Biochemist: The starting design is an antibody Fv against a carrier domain-containing protein from Paenibacillus. How does it sit?

Target: MISIRNQVEQFIYELMDRPPSAALHNRLVDNGFDSIMFIRLMVLIEKKYGIEIQDEFLIMENMSTIDEVVVFIQNYSQ

Starting design: VH: QVQLVQSGAEVKKPGASVKVSCKASGYTLTDLAIHWVRQAPGQGLEYMGWIFPSNGKKNYAQKFQGRVTMTRDTSISTVYMEVRRLRSDDTAVYYCATMGGEFNVWGQGTLVTVSS VL: DIVMTQSPSSLSASVGDRVTITCRASQNIDDDLHWYQHEPGKAPKLLIYAADNLAGGVTSRFSGSGSGTDFTLTISTLQPEDFATYYCLQVYSNPPTFGGGTKVDIK

A model of the two together, with the target as the first chain:
Amino acid sequence: MISIRNQVEQFIYELMDRPPSAALHNRLVDNGFDSIMFIRLMVLIEKKYGIEIQDEFLIMENMSTIDEVVVFIQNYSQ
Amino acid sequence: QVQLVQSGAEVKKPGASVKVSCKASGYTLTDLAIHWVRQAPGQGLEYMGWIFPSNGKKNYAQKFQGRVTMTRDTSISTVYMEVRRLRSDDTAVYYCATMGGEFNVWGQGTLVTVSS
Amino acid sequence: DIVMTQSPSSLSASVGDRVTITCRASQNIDDDLHWYQHEPGKAPKLLIYAADNLAGGVTSRFSGSGSGTDFTLTISTLQPEDFATYYCLQVYSNPPTFGGGTKVDIK
Repeated sequence: MISIRNQVEQFIYELMDRPPSAALHNRLVDNGFDSIMFIRLMVLIEKKYGIEIQDEFLIMENMSTIDEVVVFIQNYSQ
Repeated sequence: QVQLVQSGAEVKKPGASVKVSCKASGYTLTDLAIHWVRQAPGQGLEYMGWIFPSNGKKNYAQKFQGRVTMTRDTSISTVYMEVRRLRSDDTAVYYCATMGGEFNVWGQGTLVTVSS
Repeated sequence: DIVMTQSPSSLSASVGDRVTITCRASQNIDDDLHWYQHEPGKAPKLLIYAADNLAGGVTSRFSGSGSGTDFTLTISTLQPEDFATYYCLQVYSNPPTFGGGTKVDIK
């Protein structure tokens, strides 16, 4: 089973138009994310983990880094 | 443990095709991109392309456009790489791999020999 | 495609030597460069990712440096198990491309 961080990184690669082994910056905007890509990332997470993310967490300002997304998933799965 | 297990060695004639399988275990195939790399005898590593098994998104290096097809069968946790219209310089060991972040697992390699 | 030029193509060294291998990209690739070790008959092994990050389980004798177009892999104290061929791989843009490799032989 792959780690939550690896899964988030793979979803990010899936949404980007870059090789899926490129270095990722911790801040989502530094990888070229906008709010539309963030919503798509959240949808991929919902599908993978079988969760329903509340609207208040669908704002990139509240989860602006890969670390924050990983922590969010860890806490939500509890 | 995470593993990628490839199909066995093959001997082909010029003009034929080869389809190498790469079976994932220890994780869900759709979670990671699969990369393909080859090495011809006496030569360096050559990147061929990648596939996302989750949605079939893929990219082939220019040299292989039109001759390579990468596919997946998620029901058996397997990706395939097919090279068509084989030439003698396609003789190589072909590897599948995962790459990115902390995750770096390679298949054992598949020797494909193209000879007349 | 981005061309990766590695030098030297081969070198001979003794156990205990400091070994330096370079890789030059034909354009800026930021720090999107990985280093691999490859022994014949085995799969390649990731040593360094993103120019200077040591991969898990890799001895700290290996280090990487550089950004932009010029990159270096260093083996501080060469050991018998380090005799192999080393490759850089750029992952900045599609398609990823390998350098030509550097074979490190025992003197």

Structural biologist: It cradles the target's Arg18 to Ala23 loop, while the heavy chain also reaches Ile2 and helical residues including Asn6, Gln10, Glu14 and Lys48. All structures and binding effects here are computed, not measured. Numbering runs sequentially along each chain.

Biochemist: Heavy-chain Met99, in CDR-H3, rests against target Ser21. Is Met99Leu a weaker or stronger partner?

Structural biologist: Apparently neither, by prediction. Leucine only grazes Ser21, suggesting that this contact contributes little. The starting design remains the current lead.

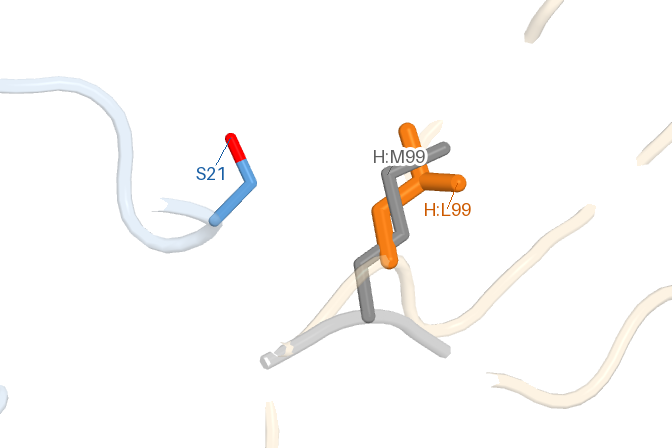
Heavy-chain Met99Leu beside target Ser21, with the old binder overlaid on the new pose, the old side chain gray, the new one orange and target residues blue. The close-ups each come from a single predicted structure, whose polar contacts are dashed; the discussion ignores those that don't recur across predictions.

Biochemist: Light-chain Asp32, in CDR-L1, forms a salt bridge with target Arg18 and a hydrogen bond to the Ala23 backbone. Would Asp32Leu bind any differently from the current lead?

Structural biologist: Yes, more weakly in the prediction. Leucine lies against target Ala22 and Ala23, but that nonpolar contact probably cannot replace the polar interactions.

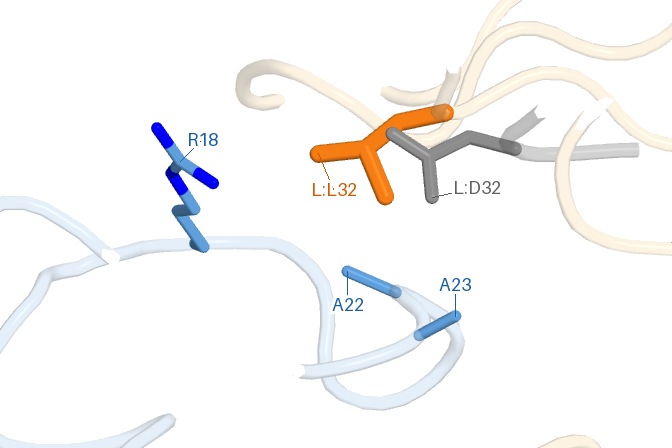
Light-chain Asp32Leu with target Arg18, Ala22 and Ala23.

Biochemist: Heavy-chain Gly100, in CDR-H3, skims target Tyr13, Pro20 and Ser21. Is Gly100Thr worth pursuing?

Structural biologist: Not for binding, which is computed to be about unchanged. Threonine brushes target Asn6 and Gln10, and heavy-chain Met99 leaves Ser21. The added side chain seems to find no substantial partner.

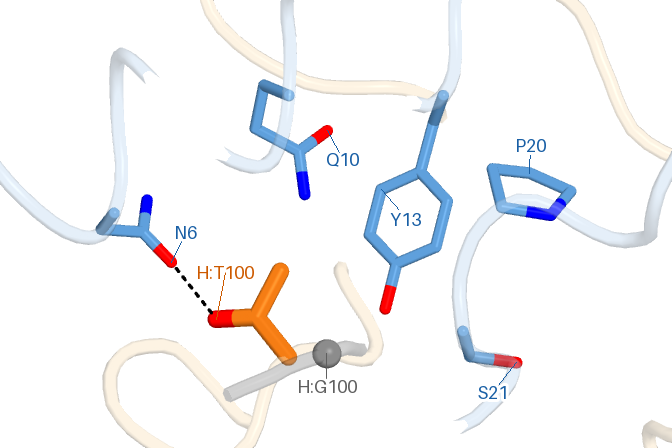
Heavy-chain Gly100Thr with target Asn6, Gln10, Tyr13, Pro20 and Ser21.

Biochemist: Light-chain Tyr92, in CDR-L3, lightly contacts target Arg18 and Pro19. Does Tyr92Phe make a weaker or stronger partner?

Structural biologist: Neither, as modelled. Phenylalanine keeps the same glancing contacts, so the hydroxyl looks dispensable.

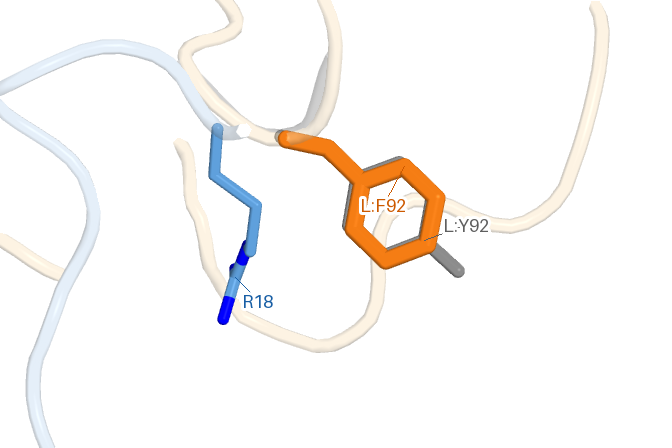
Light-chain Tyr92Phe with target Arg18.

Biochemist: Would Tyr92Pro, at that same light-chain position, change binding?

Structural biologist: Yes, predicted binding weakens. Proline grazes target Pro19 and Ala22, while heavy-chain Lys57 loses its hydrogen bond to the target's Met16 backbone and light-chain Pro96 comes off Pro19. Proline's constrained backbone may reshape CDR-L3 and shift the fit.

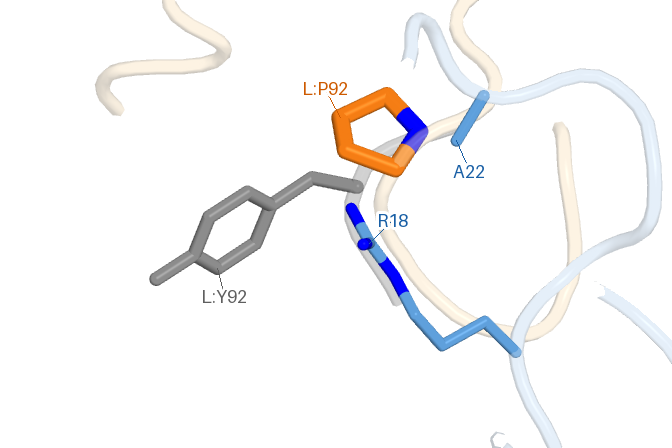
Light-chain Tyr92Pro with target Arg18 and Ala22.

Biochemist: Heavy-chain Asp31, in CDR-H1, touches target Ile2 and Gln7 and forms a salt bridge with Lys48. Is the Asp31Gly mutant worth pursuing?

Structural biologist: No, it is predicted to bind worse. Glycine hardly reaches target Ile2, Gln7 and Gln10, and the backbone of heavy-chain Ala33 loses its hydrogen bond to Gln10. Giving up both charge and packing probably accounts for the drop.

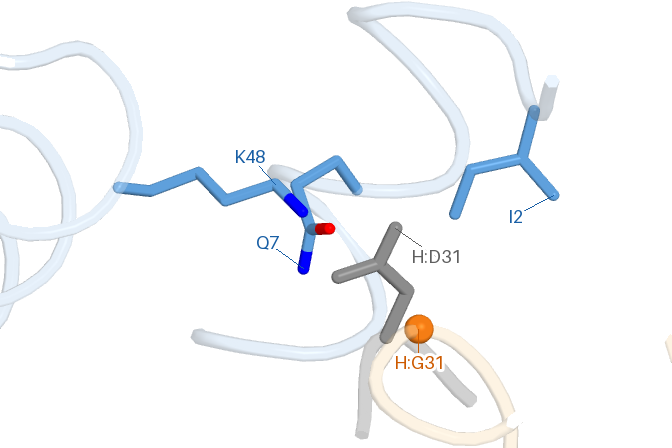
Heavy-chain Asp31Gly with target Ile2, Gln7 and Lys48.

Biochemist: Besides that backbone bond to target Gln10, heavy-chain Ala33 sits against Pro20. Is Ala33Leu weaker or stronger?

Structural biologist: Far weaker, the prediction says. No reliable arrangement of the complex emerges, so the new contacts are unknown. Leucine may simply be too large for the space beside Pro20.

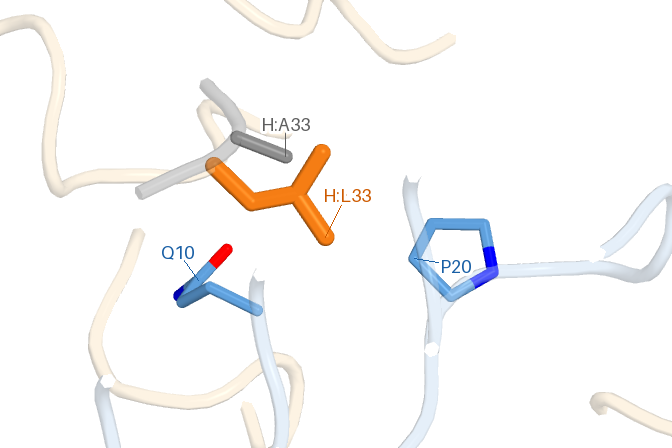
Heavy-chain Ala33Leu with target Gln10 and Pro20.

Biochemist: Back at heavy-chain Asp31, with its salt bridge to target Lys48, would Asp31Leu bind differently from the current lead?

Structural biologist: Yes, more weakly, as computed. Leucine contacts target Ile2, Gln7 and Lys48 but cannot pair with the charge, and heavy-chain Phe103 loses touch with Ile2. Packing alone seems a poor replacement for the salt bridge.

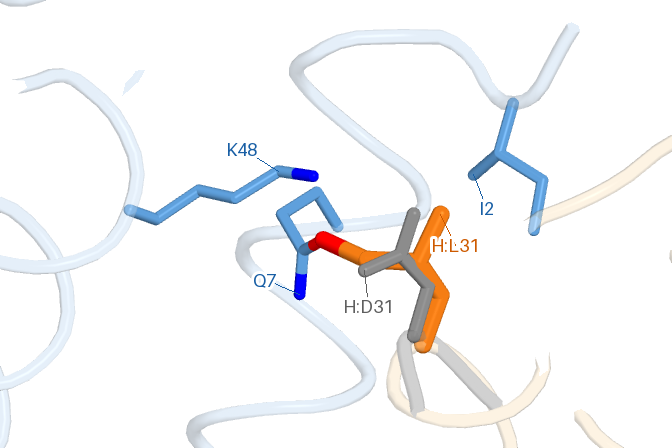
Heavy-chain Asp31Leu with target Ile2, Gln7 and Lys48.

Biochemist: Heavy-chain Trp50, in CDR-H2, lies against target Pro20. Is Trp50Ile worth taking further?

Structural biologist: No, its modelled binding is worse. Isoleucine and heavy-chain His35 meet target Tyr13, and light-chain Asp32 gains contacts with Ser21 and Ala22. However, heavy-chain Ala33, His35 and Phe52 all lose Pro20, suggesting that the broad tryptophan ring holds the pocket around that proline together.

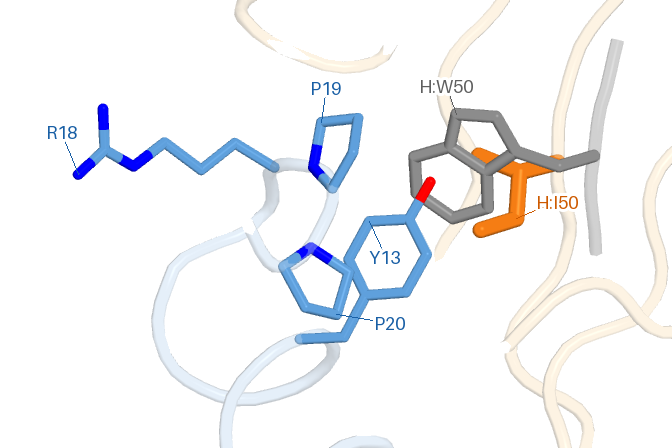
Heavy-chain Trp50Ile with target Tyr13, Arg18, Pro19 and Pro20.

Biochemist: Nearby, heavy-chain Phe52 contacts target Tyr13, Glu14 and Pro20. Is Phe52Lys a weaker or stronger partner?

Structural biologist: Much weaker, by prediction, and the complex is too uncertain to read contacts from. Lysine could in principle pair with Glu14, but it probably cannot replace an aromatic face against Tyr13 and Pro20.

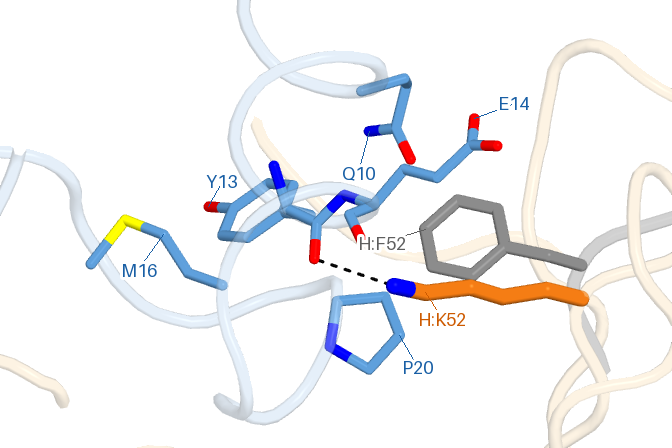
Heavy-chain Phe52Lys with target Gln10, Tyr13, Glu14, Met16 and Pro20.

Biochemist: Light-chain His34, in CDR-L1, hydrogen-bonds to the target's Ser21 backbone. Would His34Leu bind any differently?

Structural biologist: No, essentially no differently in the model. Leucine makes no lasting target contact, but light-chain Asn94 gains a hydrogen bond to the target's Asp17 backbone, which may offset the loss.

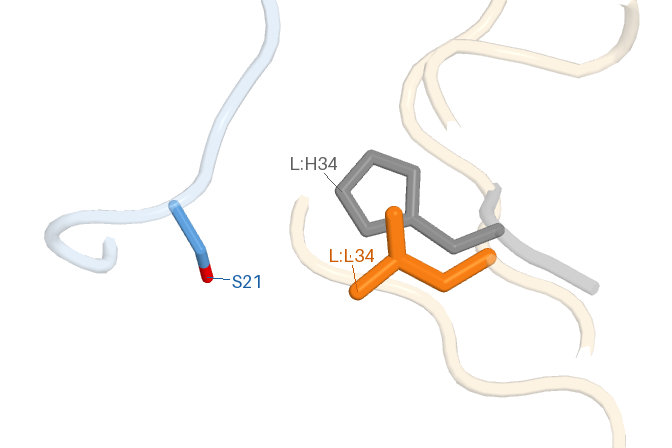
Light-chain His34Leu with target Ser21.

Biochemist: Take heavy-chain Asp31 again, beside target Ile2, Gln7 and Lys48. Is Asp31Glu worth pursuing?

Structural biologist: Not for predicted binding, which stays about level. Glutamate keeps the Ile2 contact and Lys48 salt bridge, though it loses Gln7 and heavy-chain Met99 leaves target Ser21. Set beside glycine and leucine, this points to negative charge as the useful feature.

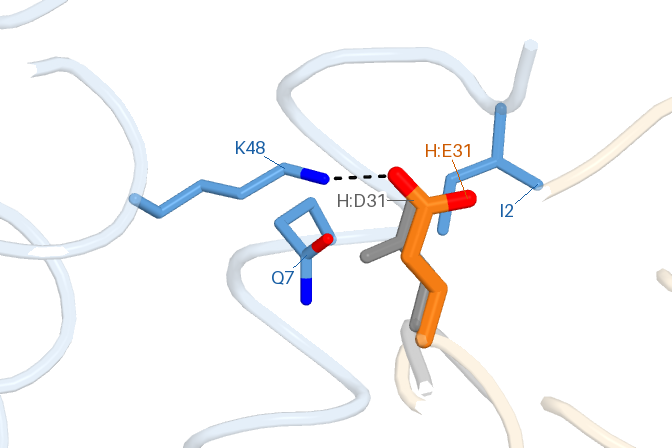
Heavy-chain Asp31Glu with target Ile2, Gln7 and Lys48.

Biochemist: Light-chain Asn94, in CDR-L3, leans on target Pro19. Is the Asn94Leu mutant weaker or stronger?

Structural biologist: Weaker, it appears from the prediction. Leucine still meets Pro19. Heavy-chain Met99 loses target Ser21, but that also happens in neutral mutants, so the contacts do not explain this result.

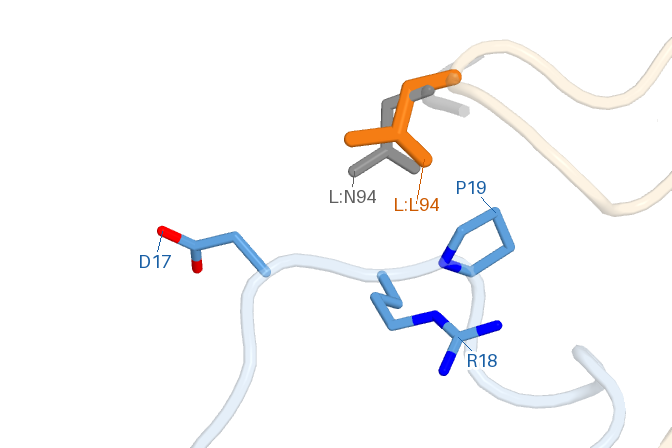
Light-chain Asn94Leu with target Asp17, Arg18 and Pro19.

Biochemist: Would removing that side chain, with light-chain Asn94Gly, alter binding?

Structural biologist: Yes, it is expected to weaken. Glycine scarcely reaches target Pro19, and heavy-chain Met99 again leaves Ser21. Together, these substitutions suggest that asparagine's size and polarity both suit this site.

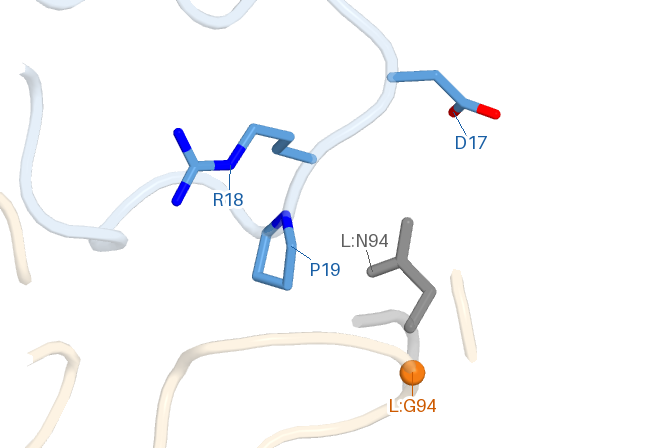
Light-chain Asn94Gly with target Asp17, Arg18 and Pro19.

Biochemist: Heavy-chain Gly101, in CDR-H3, makes faint contact with target Asn6, Glu9 and Tyr13. Is Gly101Ile worth pursuing?

Structural biologist: Yes, it is predicted to bind better and becomes the current lead. Isoleucine settles against target Ala23, although heavy-chain Asp31, Asn55 and Met99 lose their respective contacts with target Gln7, Glu14 and Ser21. Added nonpolar surface or a stiffer loop may outweigh those losses.

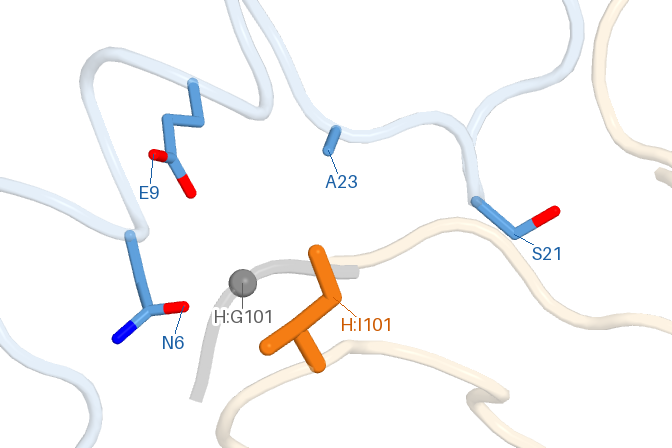
Heavy-chain Gly101Ile with target Asn6, Glu9, Ser21 and Ala23.

Biochemist: In this lead, light-chain Asp32 retains its salt bridge to target Arg18. Would adding Asp32Asn change binding?

Structural biologist: Yes, computed binding strengthens, so the current lead now carries both substitutions. Asparagine hydrogen-bonds to target Arg18 and the Ala23 backbone, while heavy-chain Ile101 comes off Ala23. Given leucine's result here, the site seems to favor hydrogen bonding without requiring a charge.

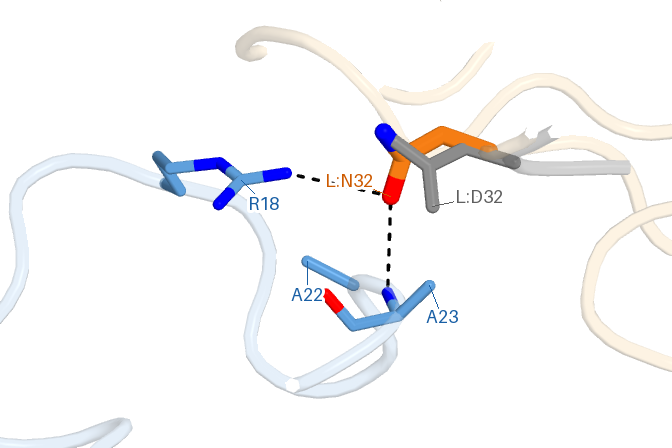
Light-chain Asp32Asn with target Arg18, Ala22 and Ala23.

Biochemist: Heavy-chain Leu32, in CDR-H1, rests on target Gln10 in the current lead. Is Leu32Tyr a weaker or stronger partner?

Structural biologist: Stronger, as modelled, and it joins the current lead. Tyrosine contacts target Ile2 and Gln10 and hydrogen-bonds to Asn6. Heavy-chain Glu102 gives up its hydrogen bonds to target Ser3 and Asn6, and heavy-chain Phe103 leaves Ile2. The longer side chain appears to take over much of their work.

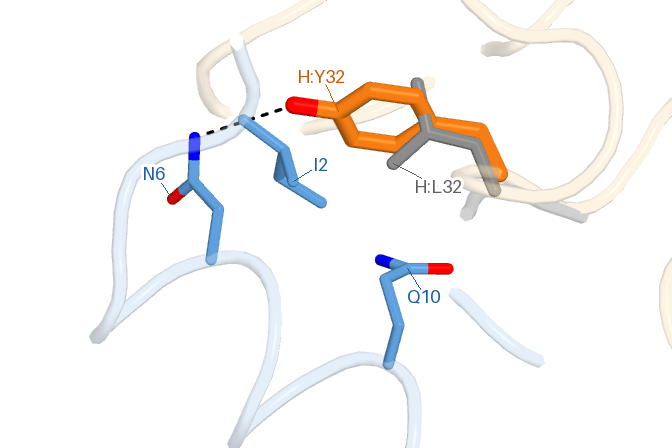
Heavy-chain Leu32Tyr with target Ile2, Asn6 and Gln10.

Biochemist: Heavy-chain Tyr32Phe keeps that ring and removes the hydroxyl that meets target Asn6. Is it worth pursuing?

Structural biologist: No, it is predicted to bind far worse. Phenylalanine still contacts target Ile2 and Gln10, and heavy-chain Ala33 and Phe103 even recover their contacts with Gln10 and Ile2, respectively. The missing bond to Asn6 is the likely cause. Leucine lacks a hydroxyl too, but in that design heavy-chain Glu102 bonds to Asn6, and here that bond does not return.

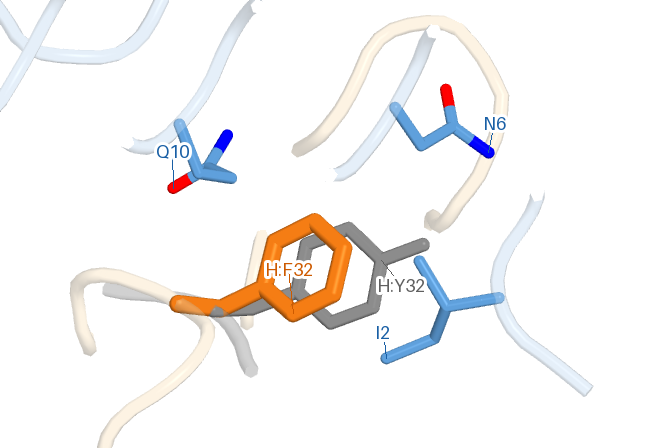
Heavy-chain Tyr32Phe with target Ile2, Asn6 and Gln10.

Biochemist: Which design comes out best overall?

Structural biologist: The one carrying heavy-chain Leu32Tyr and Gly101Ile with light-chain Asp32Asn. Its predicted binding is far better than the starting design's, and its interface is modelled with confidence.

Final design: VH: QVQLVQSGAEVKKPGASVKVSCKASGYTLTDYAIHWVRQAPGQGLEYMGWIFPSNGKKNYAQKFQGRVTMTRDTSISTVYMEVRRLRSDDTAVYYCATMGIEFNVWGQGTLVTVSS VL: DIVMTQSPSSLSASVGDRVTITCRASQNIDDNLHWYQHEPGKAPKLLIYAADNLAGGVTSRFSGSGSGTDFTLTISTLQPEDFATYYCLQVYSNPPTFGGGTKVDIK

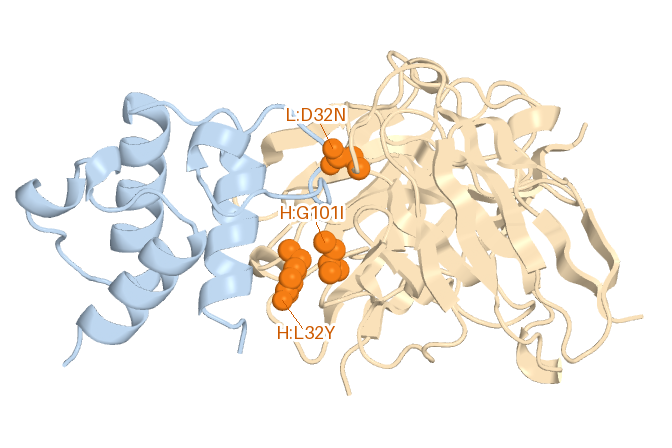
The whole final complex, with the target pale blue, the binder pale orange and side chains that differ from the start as orange spheres.

Biochemist: What does this target want from a binder?

Structural biologist: The predictions favor a pocket for target Pro20, built from a small heavy-chain Ala33 and the rings of heavy-chain His35, Trp50 and Phe52. Beside it, they favor an acidic side chain at heavy-chain position 31 for target Lys48, and tyrosine at heavy-chain position 32, with its hydroxyl reaching Asn6. Isoleucine is preferred to glycine at heavy-chain position 101, though it has no firm target contact in the final design.

Along the target loop, they favor asparagine at light-chain position 32, for Arg18 and the Ala23 backbone, and at light-chain position 94, beside Pro19. Heavy-chain Ser54 and Lys57 also hydrogen-bond around target Glu14, but no mutant tests them.

They argue against crowding the Pro20 pocket or stripping its aromatic walls, putting proline at light-chain position 92, and removing the heavy-chain Tyr32 hydroxyl. They also disfavor leucine at heavy-chain position 31 and light-chain positions 32 and 94, where touching the target seems insufficient without a polar or charged group.